Mutations in a minibinder modelled against a Nocardioides DUF6578 domain-containing protein

The binder covered a surface of the DUF6578 domain-containing protein from Nocardioides that is formed by a short helical stretch and the loops and strands around it. This surface mixes aromatic rings and cysteines with charged side chains. All structures and binding outcomes described here were computed, and none was measured in an assay.

Target sequence: MDALVWVDAYEVQCCGEPFTVGLNVTWPMSGQLNIAAFMELTGADTAASVSMAVDRHARRAEDTVDHTGTVTRIERYRCRHAQGHVVPGTVEVRPIFEADGWEPEEDGVDFVGYLVTLTDIQRAVEG

Starting design: MLTEAEEKQIAEEYELKRLMRKVLRKKHDEIAASLPDDMSEADRKAAISERMREVKKAARKAFEAEVKRRRAQ

Backbone model:
């Protein structure tokens, strides 16, 4: 079973480790996404397909459950912001094979995170 | 499932994450700029990673404290 998982740049930069296509990972995940901002970034169809985000800071402890899975695709997201919103037409999505959280930025262009496809996703037993 | 108040708080914490990303990026870039030009790419990445370790620890602690404060209100 495949899942689309959002990995915010902050989560990798503060608290995560580099990962690659092919790596088996165990990540804490929640369903707590800023839906309005996420739809601006990914579009409605993609946003509706994403059910979980890596989250080491979920609002409720019971909303965070470890999941294991194998990384099969990583898409890097960059965009511009104005007045707290994604500037239309500025979202850049690039498939990559290795992610370390320090994707290039240019003046005014922010690295915002990764959309990751995990296969064989399994919830931790204790969850 | 989430209340309106919880949704607003998630949005505010998302913005806090954006601010923290800027702080971390600034520190990362300052460290990278401070390294000798003659380092290999592998050595450069290792040095940045090592010097970022305490920066990341401090940022995580600050973020978690602020989130805890906001959730308690």
């Amino acid at each position: 079973m495949d899942a689309l998982v959002w990995v915010d740049a902050y989560e990798v930069q503060c608290c995560g480790e580099p990962f690659t296509v092919g790596l088996n990972v165990t990540w804490p995940m929640s369903g707590q996404l800023n839906i309005a901002a996420f739809m601006e970034l990914t579009g409605a169809d993609t946003a509706a397909s994403v059910s979980m985000a890596v989250d080491r800071h979920a609002r409720r402890a019971e909303d965070t459950v470890d999941h294991t899975g194998t990384v099969t695709r990583i898409e890097r997201y960059r965009c511009r912001h104005a007045q707290g919103h994604v500037v239309p037409g500025t979202v850049e999505v690039r498939p990559i094979f290795e992610a370390d959280g320090w994707e290039p930025e240019e003046d005014g262009v922010d690295f915002v995170g990764y959309l990751v496809t995990l296969t064989d996703i399994q919830r931790a037993v204790e969850g | 499932m989430l209340t309106e108040a919880e949704e607003k708080q998630i949005a505010e914490e998302y913005e806090l994450k954006r601010l923290m990303r800027k702080v971390l990026r600034k520190k990362h870039d300052e460290i990278a700029a401070s390294l000798p030009d003659d380092m290999s790419e592998a050595d450069r990445k290792a040095a940045i990673s090592e010097r970022m370790r305490e920066v990341k620890k401090a940022a995580r602690k600050a973020f978690e404290a602020e989130v805890k404060r906001r959730r308690a209100q």

The starting design was a 73-residue minibinder with two helices. In its first helix, Lys17, Met20, Arg21 and Leu24 gathered around target Tyr10, while Arg25 and His28 met target Trp102. In its second, Met52 also reached Trp102, Lys56 and Arg60 lay against target Cys14 and Cys15 respectively, and Phe63, Glu64 and Arg71 met the target loop carrying His57. Each mutant was made from the running best, initially this design, and compared with it. Mutated positions always belong to the binder.

1. Arg25 was changed to Lys and Arg60 to Tyr. Arg25 had rested on target Trp102, formed a salt bridge with Glu105 and hydrogen-bonded to the Glu103 backbone; Arg60 had touched target Cys15. This mutant was predicted to bind far worse and was dropped. No reliable binding arrangement emerged, and the loss could not be assigned to either mutation.

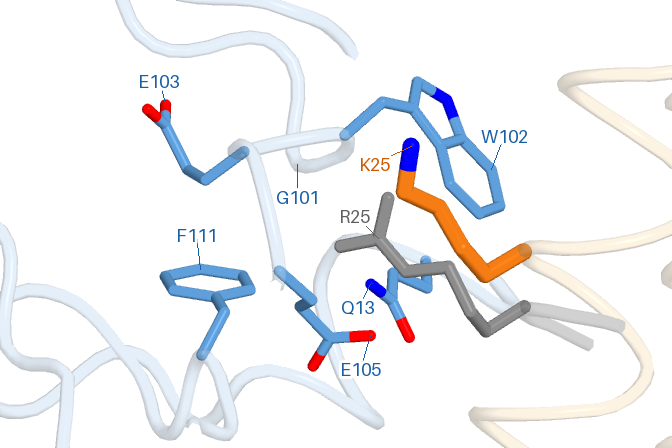
Arg25 to Lys near target Trp102, Glu103 and Glu105, with the old side chain in gray, the new one in orange and target residues in blue. These views use one predicted model apiece and draw its polar contacts as dashes; some don't hold up in repeat predictions, and the text doesn't count them.

2. Tyr14, which lay against target Asn34 and Ala37, became Thr, and Glu64, against target His57, became Asp. The mutant was expected to bind about as avidly as the running best, which was retained. Neither shorter side chain kept a stable contact, and the binder sat differently on the target. The original contacts seemed dispensable, although the shift complicated that reading.

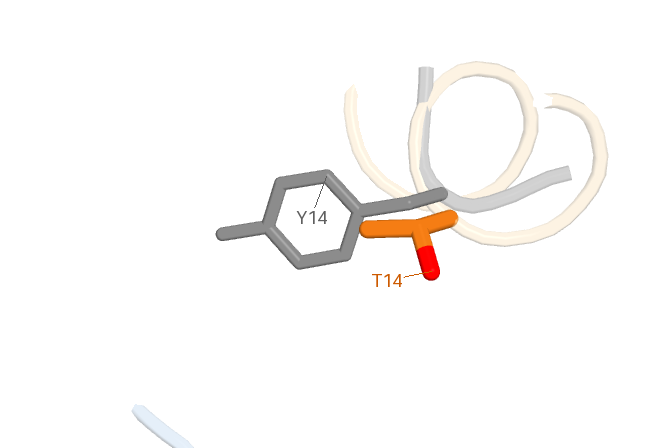
Tyr14 to Thr, with the old binder laid onto the new pose and no target residue near enough to be drawn.

3. Glu64, beside target His57, was changed to Arg alone. Predicted affinity hardly moved, and the mutation was not kept. Arg64 still touched His57 and hydrogen-bonded to the backbone of target Arg56, while binder Arg60 gained a hydrogen bond to the target Cys14 backbone. Tolerance of the reversed charge suggested that this position did not need an acid.

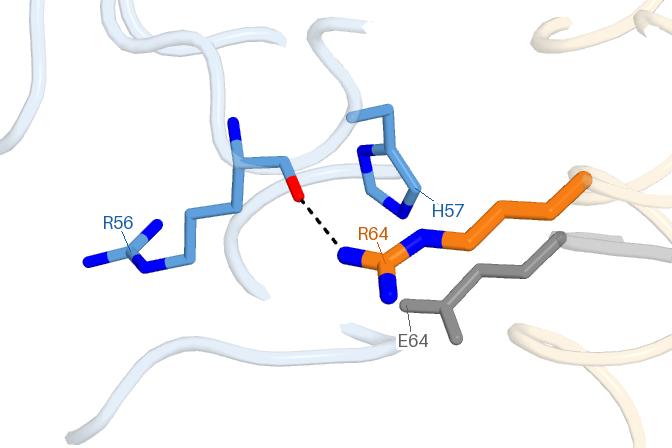
Glu64 to Arg, with target Arg56 and His57.

4. Leu24, nestled against target Tyr10, Gln13 and Cys14, was changed to Ala. This was predicted to leave the binder far less able to bind, and Leu was retained. The mutant could not be placed on the target with confidence. Trimming the side chain to a methyl group probably removed nonpolar packing at the centre of the interface.

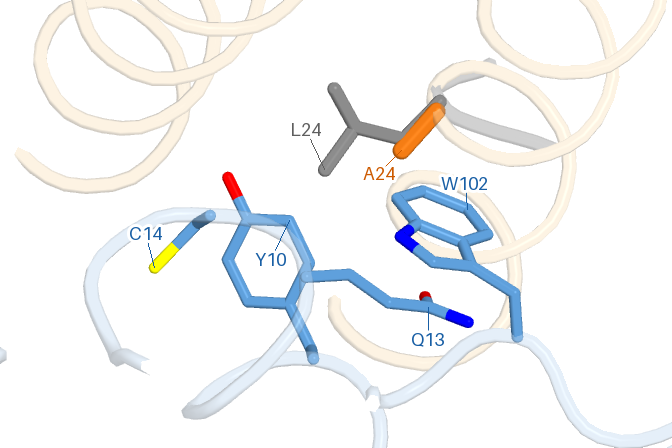
Leu24 to Ala, with target Tyr10, Gln13, Cys14 and Trp102.

5. Glu15 was changed to Tyr and Lys17 to Phe. Glu15 had only grazed target Gly84, whereas Lys17 had lain on target Tyr10 and formed a salt bridge with Glu11. The modelled binder held the target much less firmly and was discarded. Its position was uncertain. Phe cannot pair with Glu11, a plausible cost, but Tyr15 may also have contributed.

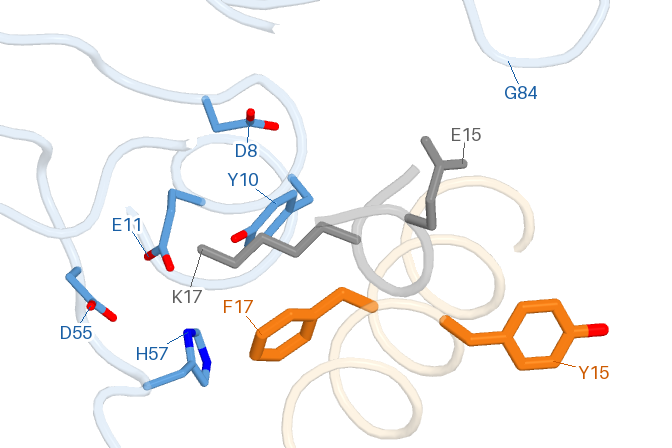
Lys17 to Phe and Glu15 to Tyr, with target Tyr10, Glu11 and Gly84.

6. Lys17, the partner of target Tyr10 and Glu11, became Asn, and Arg60, on target Cys15, became Gln. The predicted change in binding was a large decrease, so neither was kept. No dependable complex was obtained. Both mutations removed a positive charge facing an acidic target, which may have mattered, though their effects were not separated.

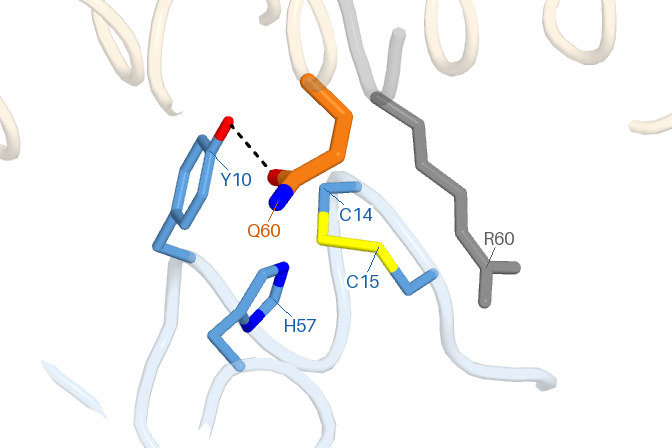
Arg60 to Gln, with target Tyr10, Cys14, Cys15 and His57.

7. Arg25, which engaged target Trp102, Glu103 and Glu105, was changed to Thr. The mutant was predicted to bind about equally well, and the running best stood. Thr25 hydrogen-bonded to target Gln13, while binder Arg21 exchanged its salt bridge with target Asp8 for one with Asp110 and engaged Phe111. This rearrangement may have compensated for the lost contacts.

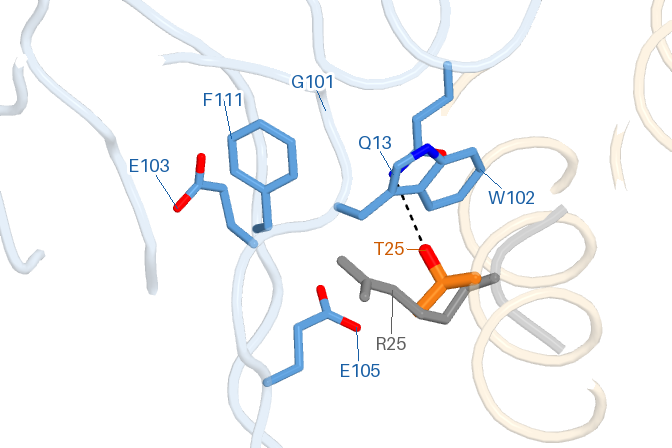
Arg25 to Thr, with target Gln13, Trp102, Glu103 and Glu105.

8. His28 was changed to Met and Met52 to Leu; both had rested on target Trp102. The mutant was expected to bind less avidly than the running best and was set aside. Both replacements still touched Trp102, so the contacts did not explain the decline.

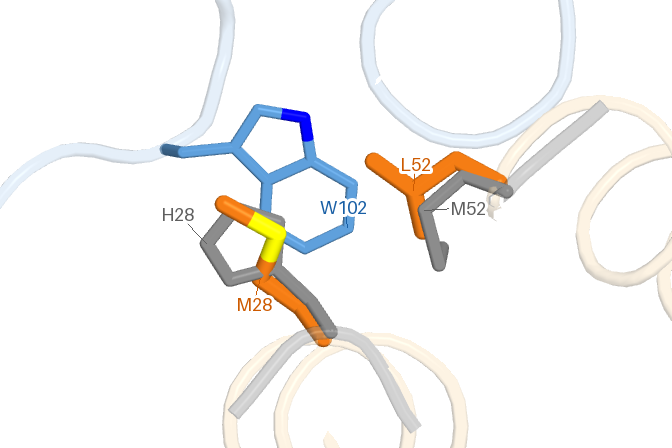
His28 to Met and Met52 to Leu, with target Trp102.

9. Leu24, against target Tyr10, Gln13 and Cys14, became Phe, and Arg71 became Gln. Arg71 had hydrogen-bonded to the backbone of target His57 and Ala58 and lain close to the like-charged Arg59. Computed affinity moved downward, and the pair was dropped. The binding geometry was unresolved. Phe may have crowded a site suited to Leu, or Gln may have fallen short of the loop.

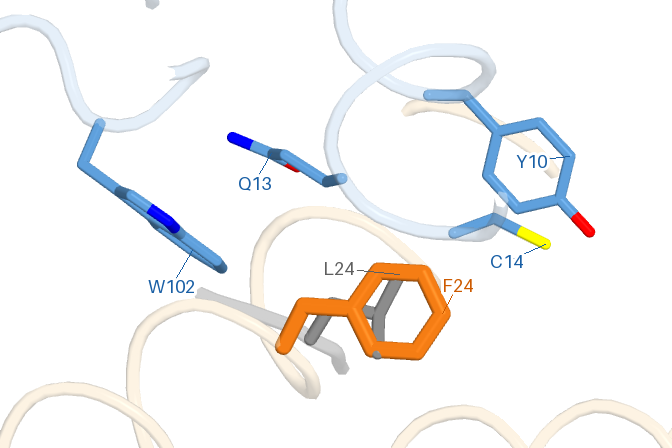
Leu24 to Phe, with target Tyr10, Gln13, Cys14 and Trp102.

10. Glu6, which had no lasting target contact, became Asp, and Lys17, on target Tyr10 and Glu11, became Ala. The mutant was predicted to be less able to bind and was not kept. Asp6 likewise made no stable contact, and Ala17 touched Tyr10 but could not pair with Glu11. The missing salt bridge was the likelier cause, consistent with the Phe and Asn mutants, although none changed position 17 alone.

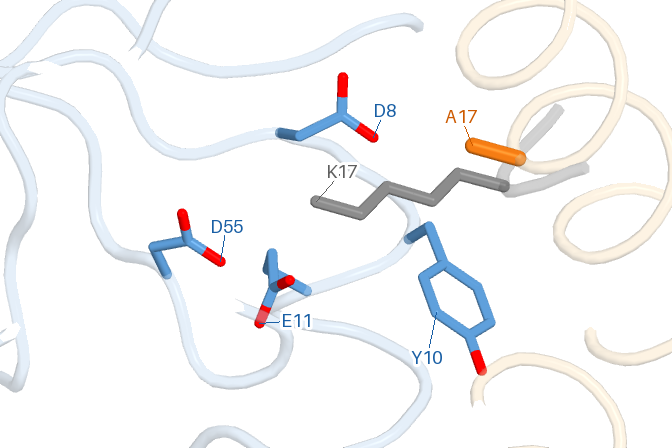
Lys17 to Ala, with target Tyr10 and Glu11.

11. Arg21 was changed to Lys and Arg25 to Gly. Arg21 had paired with target Asp8 and lain against Ala9 and Tyr10; Arg25 had engaged target Trp102, Glu103 and Glu105. In the model the binder held the target less firmly, and both arginines were retained. Lys21 left Asp8 and Tyr10 for Gln13 and Glu105, while Gly25 merely brushed Trp102. The lost contacts, or glycine's tendency to loosen a helix, could have been responsible.

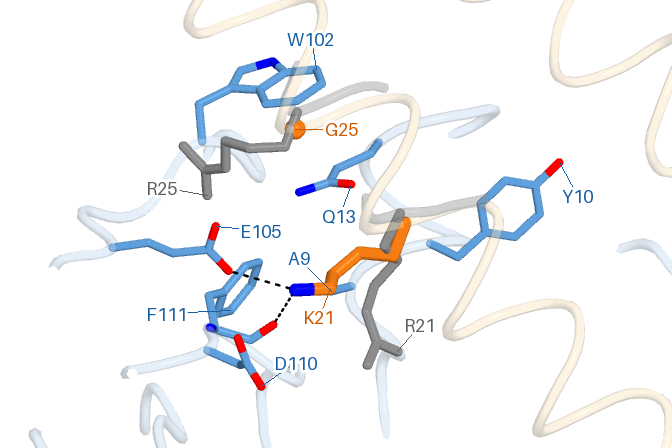
Arg21 to Lys and Arg25 to Gly, with target Ala9, Tyr10, Gln13, Trp102 and Glu105.

12. His28, resting on target Trp102, was changed to Arg. The computed change in binding was an increase, and this mutant became the running best. Arg28 touched the same tryptophan and gained no new partner. Its flat, positively charged guanidinium group may have suited the indole ring and the acidic loop around it better than His or Met did.

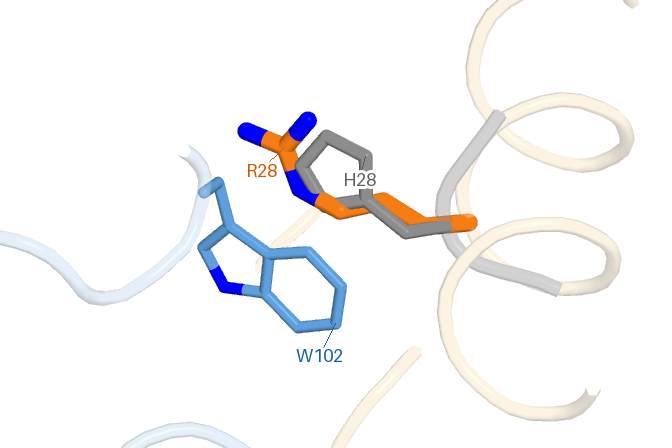
His28 to Arg, with target Trp102.

13. Arg18, against target His81, was changed to Phe. The mutant was predicted to bind worse and was dropped. Phe18 touched His81 and target Asp110, and binder Lys22 gained a salt bridge with target Glu105. However, binder Glu6 and Gln9 lost contact with target Arg59, as did Glu64 with target His57. The ring may have drawn the binder away from that loop.

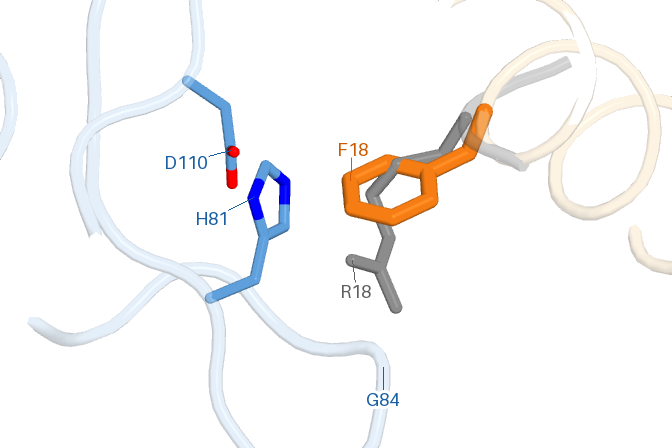
Arg18 to Phe, with target His81, Gly84 and Asp110.

14. Arg25, at target Trp102, Glu103 and Glu105, and Glu64, at target His57, both became Tyr. The mutant was expected to bind far less avidly than the running best and was discarded. Tyr25 kept those neighbours, without the salt bridge, and added target Gln13; Tyr64 touched His57 and hydrogen-bonded to the target Arg56 backbone. Elsewhere, binder Gln9, Ile10 and Arg21 parted from target Arg59, Asn34 and Asp8, respectively. Accommodating the rings may have strained the overall fit.

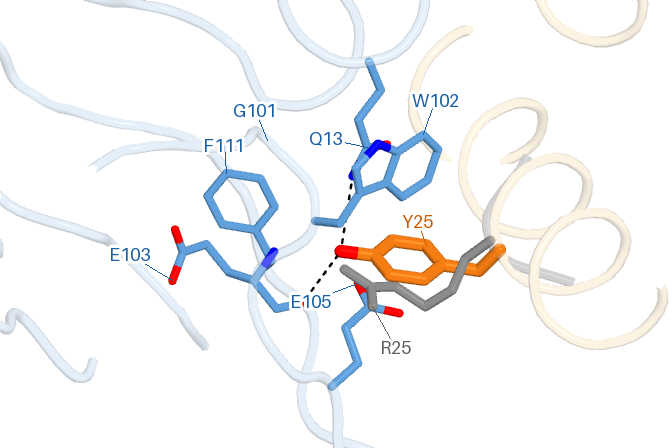
Arg25 to Tyr, with target Gln13, Trp102, Glu103 and Glu105.

15. Leu2, in the binder's N-terminal loop and without a steady partner, became His, and Arg28, on target Trp102, became Val. Predicted affinity moved sharply downward, and neither was kept. His2 reached target Gln32, and Val28 still touched Trp102. Losing the long cationic side chain seemed the likelier cause, given mutant 12, but an effect of His2 was not excluded.

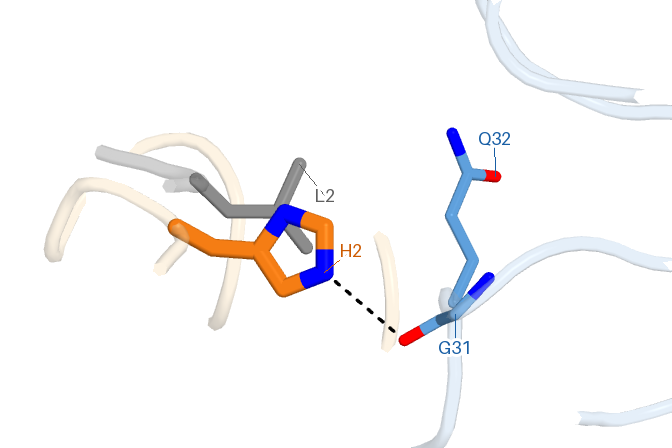
Leu2 to His, with target Gly31 and Gln32.

16. Arg25, at target Trp102, Glu103 and Glu105, became Gln, and Glu64, at target His57, became Arg. The mutant was predicted to be about as able to bind, leaving the running best unchanged. Gln25 touched only Glu105, and Arg64 had no stable partner. Binder Arg21 and Arg60 gained hydrogen bonds to the backbone of target Phe111 and Cys14, respectively, perhaps offsetting the losses.

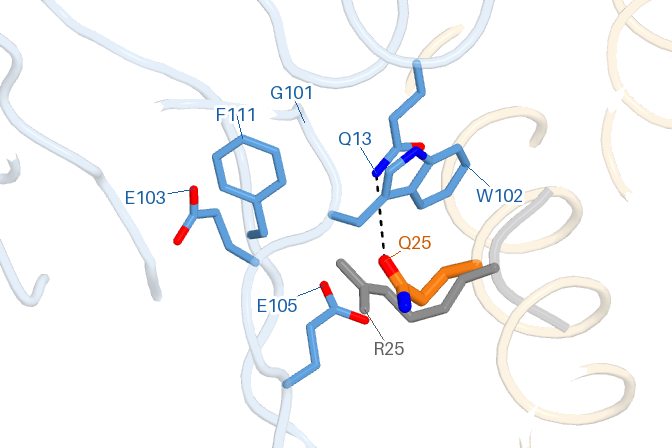
Arg25 to Gln, with target Trp102, Glu103, Glu105 and Phe111.

17. Arg60, on target Cys15, and Arg71, along target His57, Ala58 and Arg59, both became Phe. The modelled binder held the target far less firmly and was dropped. No convincing placement was found. Phe71 could not donate side-chain hydrogen bonds, and a ring at position 60 may have fitted poorly, as it also may have in mutant 1.

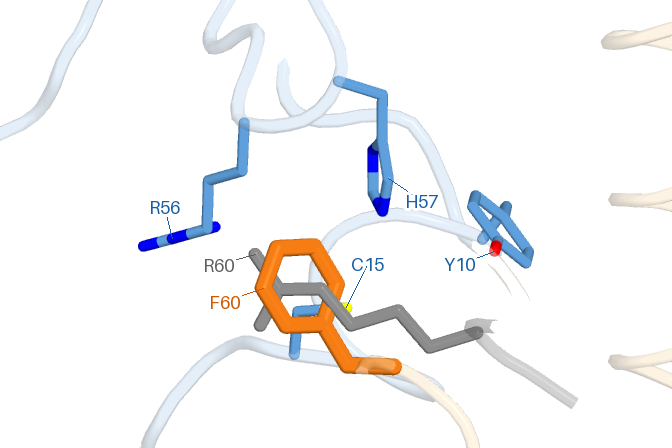
Arg60 to Phe, with target Tyr10, Cys15, Arg56 and His57.

18. Tyr14 was changed to Asp and Lys56 to Val. In the running best, Tyr14 touched target Ala37, while Lys56 lay against target Gln13 and Cys14 and hydrogen-bonded to the Gln13 backbone. Predicted binding increased, and both mutations were carried forward. Asp14 hydrogen-bonded to target Asn34, despite lying near the like-charged Asp8. Val56 touched only Cys14, and binder Leu24 lost contact with Gln13. Either the new hydrogen bond or compact nonpolar packing on the cysteine could have supplied the gain.

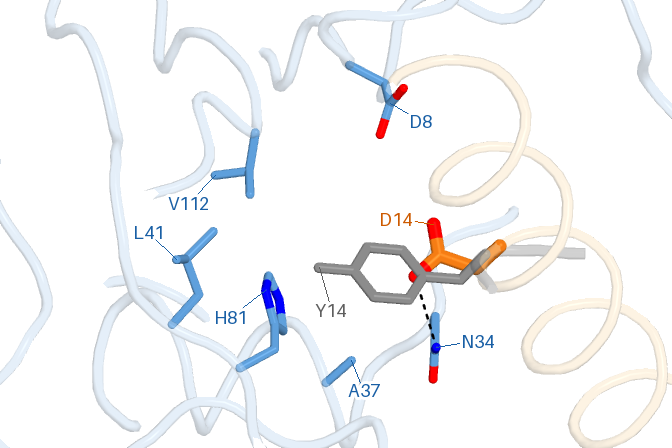
Tyr14 to Asp, with target Asp8, Asn34 and Ala37.

19. Arg60, on target Cys15, became Ser, and Val67, which had no persistent contact, became Leu. This mutant was predicted to bind better and became the running best. Ser60 only skimmed target Tyr10, Cys14 and Cys15, while Leu67 reached target His57. Binder Glu64 stopped packing against His57, and Arg71 lost its hydrogen bond to target Ala58. The longer Leu may have covered His57 better, or Ser may have eased crowding; the two were not tested separately.

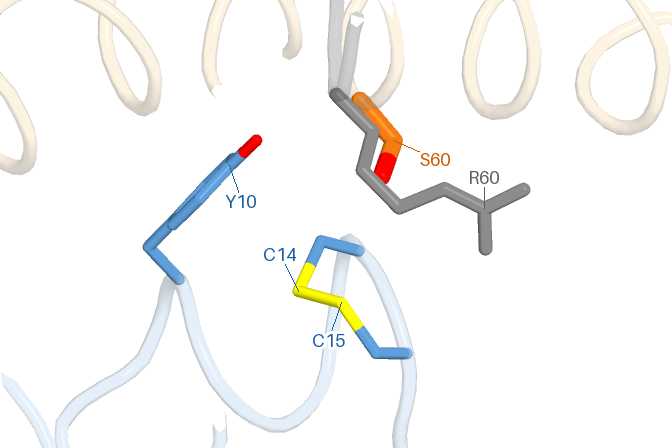
Arg60 to Ser, with target Tyr10, Cys14 and Cys15.

Mutant 19 was the best design overall, carrying Tyr14 to Asp, His28 to Arg, Lys56 to Val, Arg60 to Ser and Val67 to Leu. It was predicted to bind far better than the starting design, with a confidently modelled interface.

Final design: MLTEAEEKQIAEEDELKRLMRKVLRKKRDEIAASLPDDMSEADRKAAISERMREVVKAASKAFEAELKRRRAQ

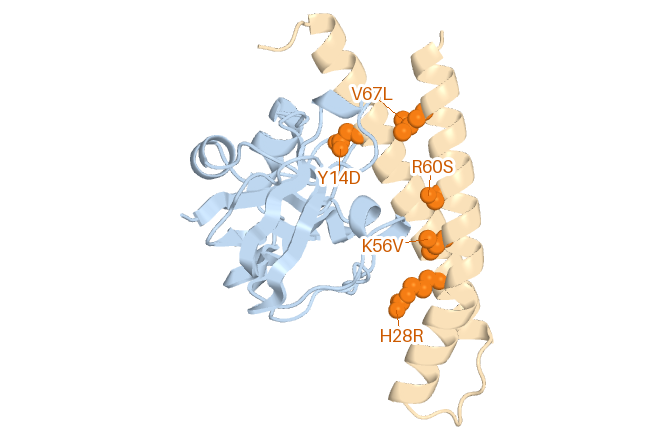
The whole final complex, with the target in pale blue, the binder in pale orange and side chains differing from the start as orange spheres.

The predictions favored a nonpolar centre around target Tyr10, supplied by binder Met20, Leu24 and Phe63, with Lys17 and Arg21 alongside to pair with target Glu11 and Asp8. At target Trp102 they favored Arg28, the only gain traced to a single mutation, with Met52 beside it. Arg was also preferable to Phe at binder position 18, facing target His81.

The remaining preferences rested on paired mutations: a short hydrogen-bonding side chain at binder position 14 for target Asn34, compact residues at 56 and 60 by the target cysteines, and Leu67 with Arg71 along the target His57 loop. Binder position 25 tolerated Thr or Gln, and position 64 either charge.

The clearest changes to avoid, by these predictions, were shrinking Leu24 and placing Phe at 18. With less certainty, they also disfavored removing the charge at 17, replacing Arg28 or Arg71, and introducing aromatic rings at 24, 25, 60 or 64, even where a ring made additional contacts.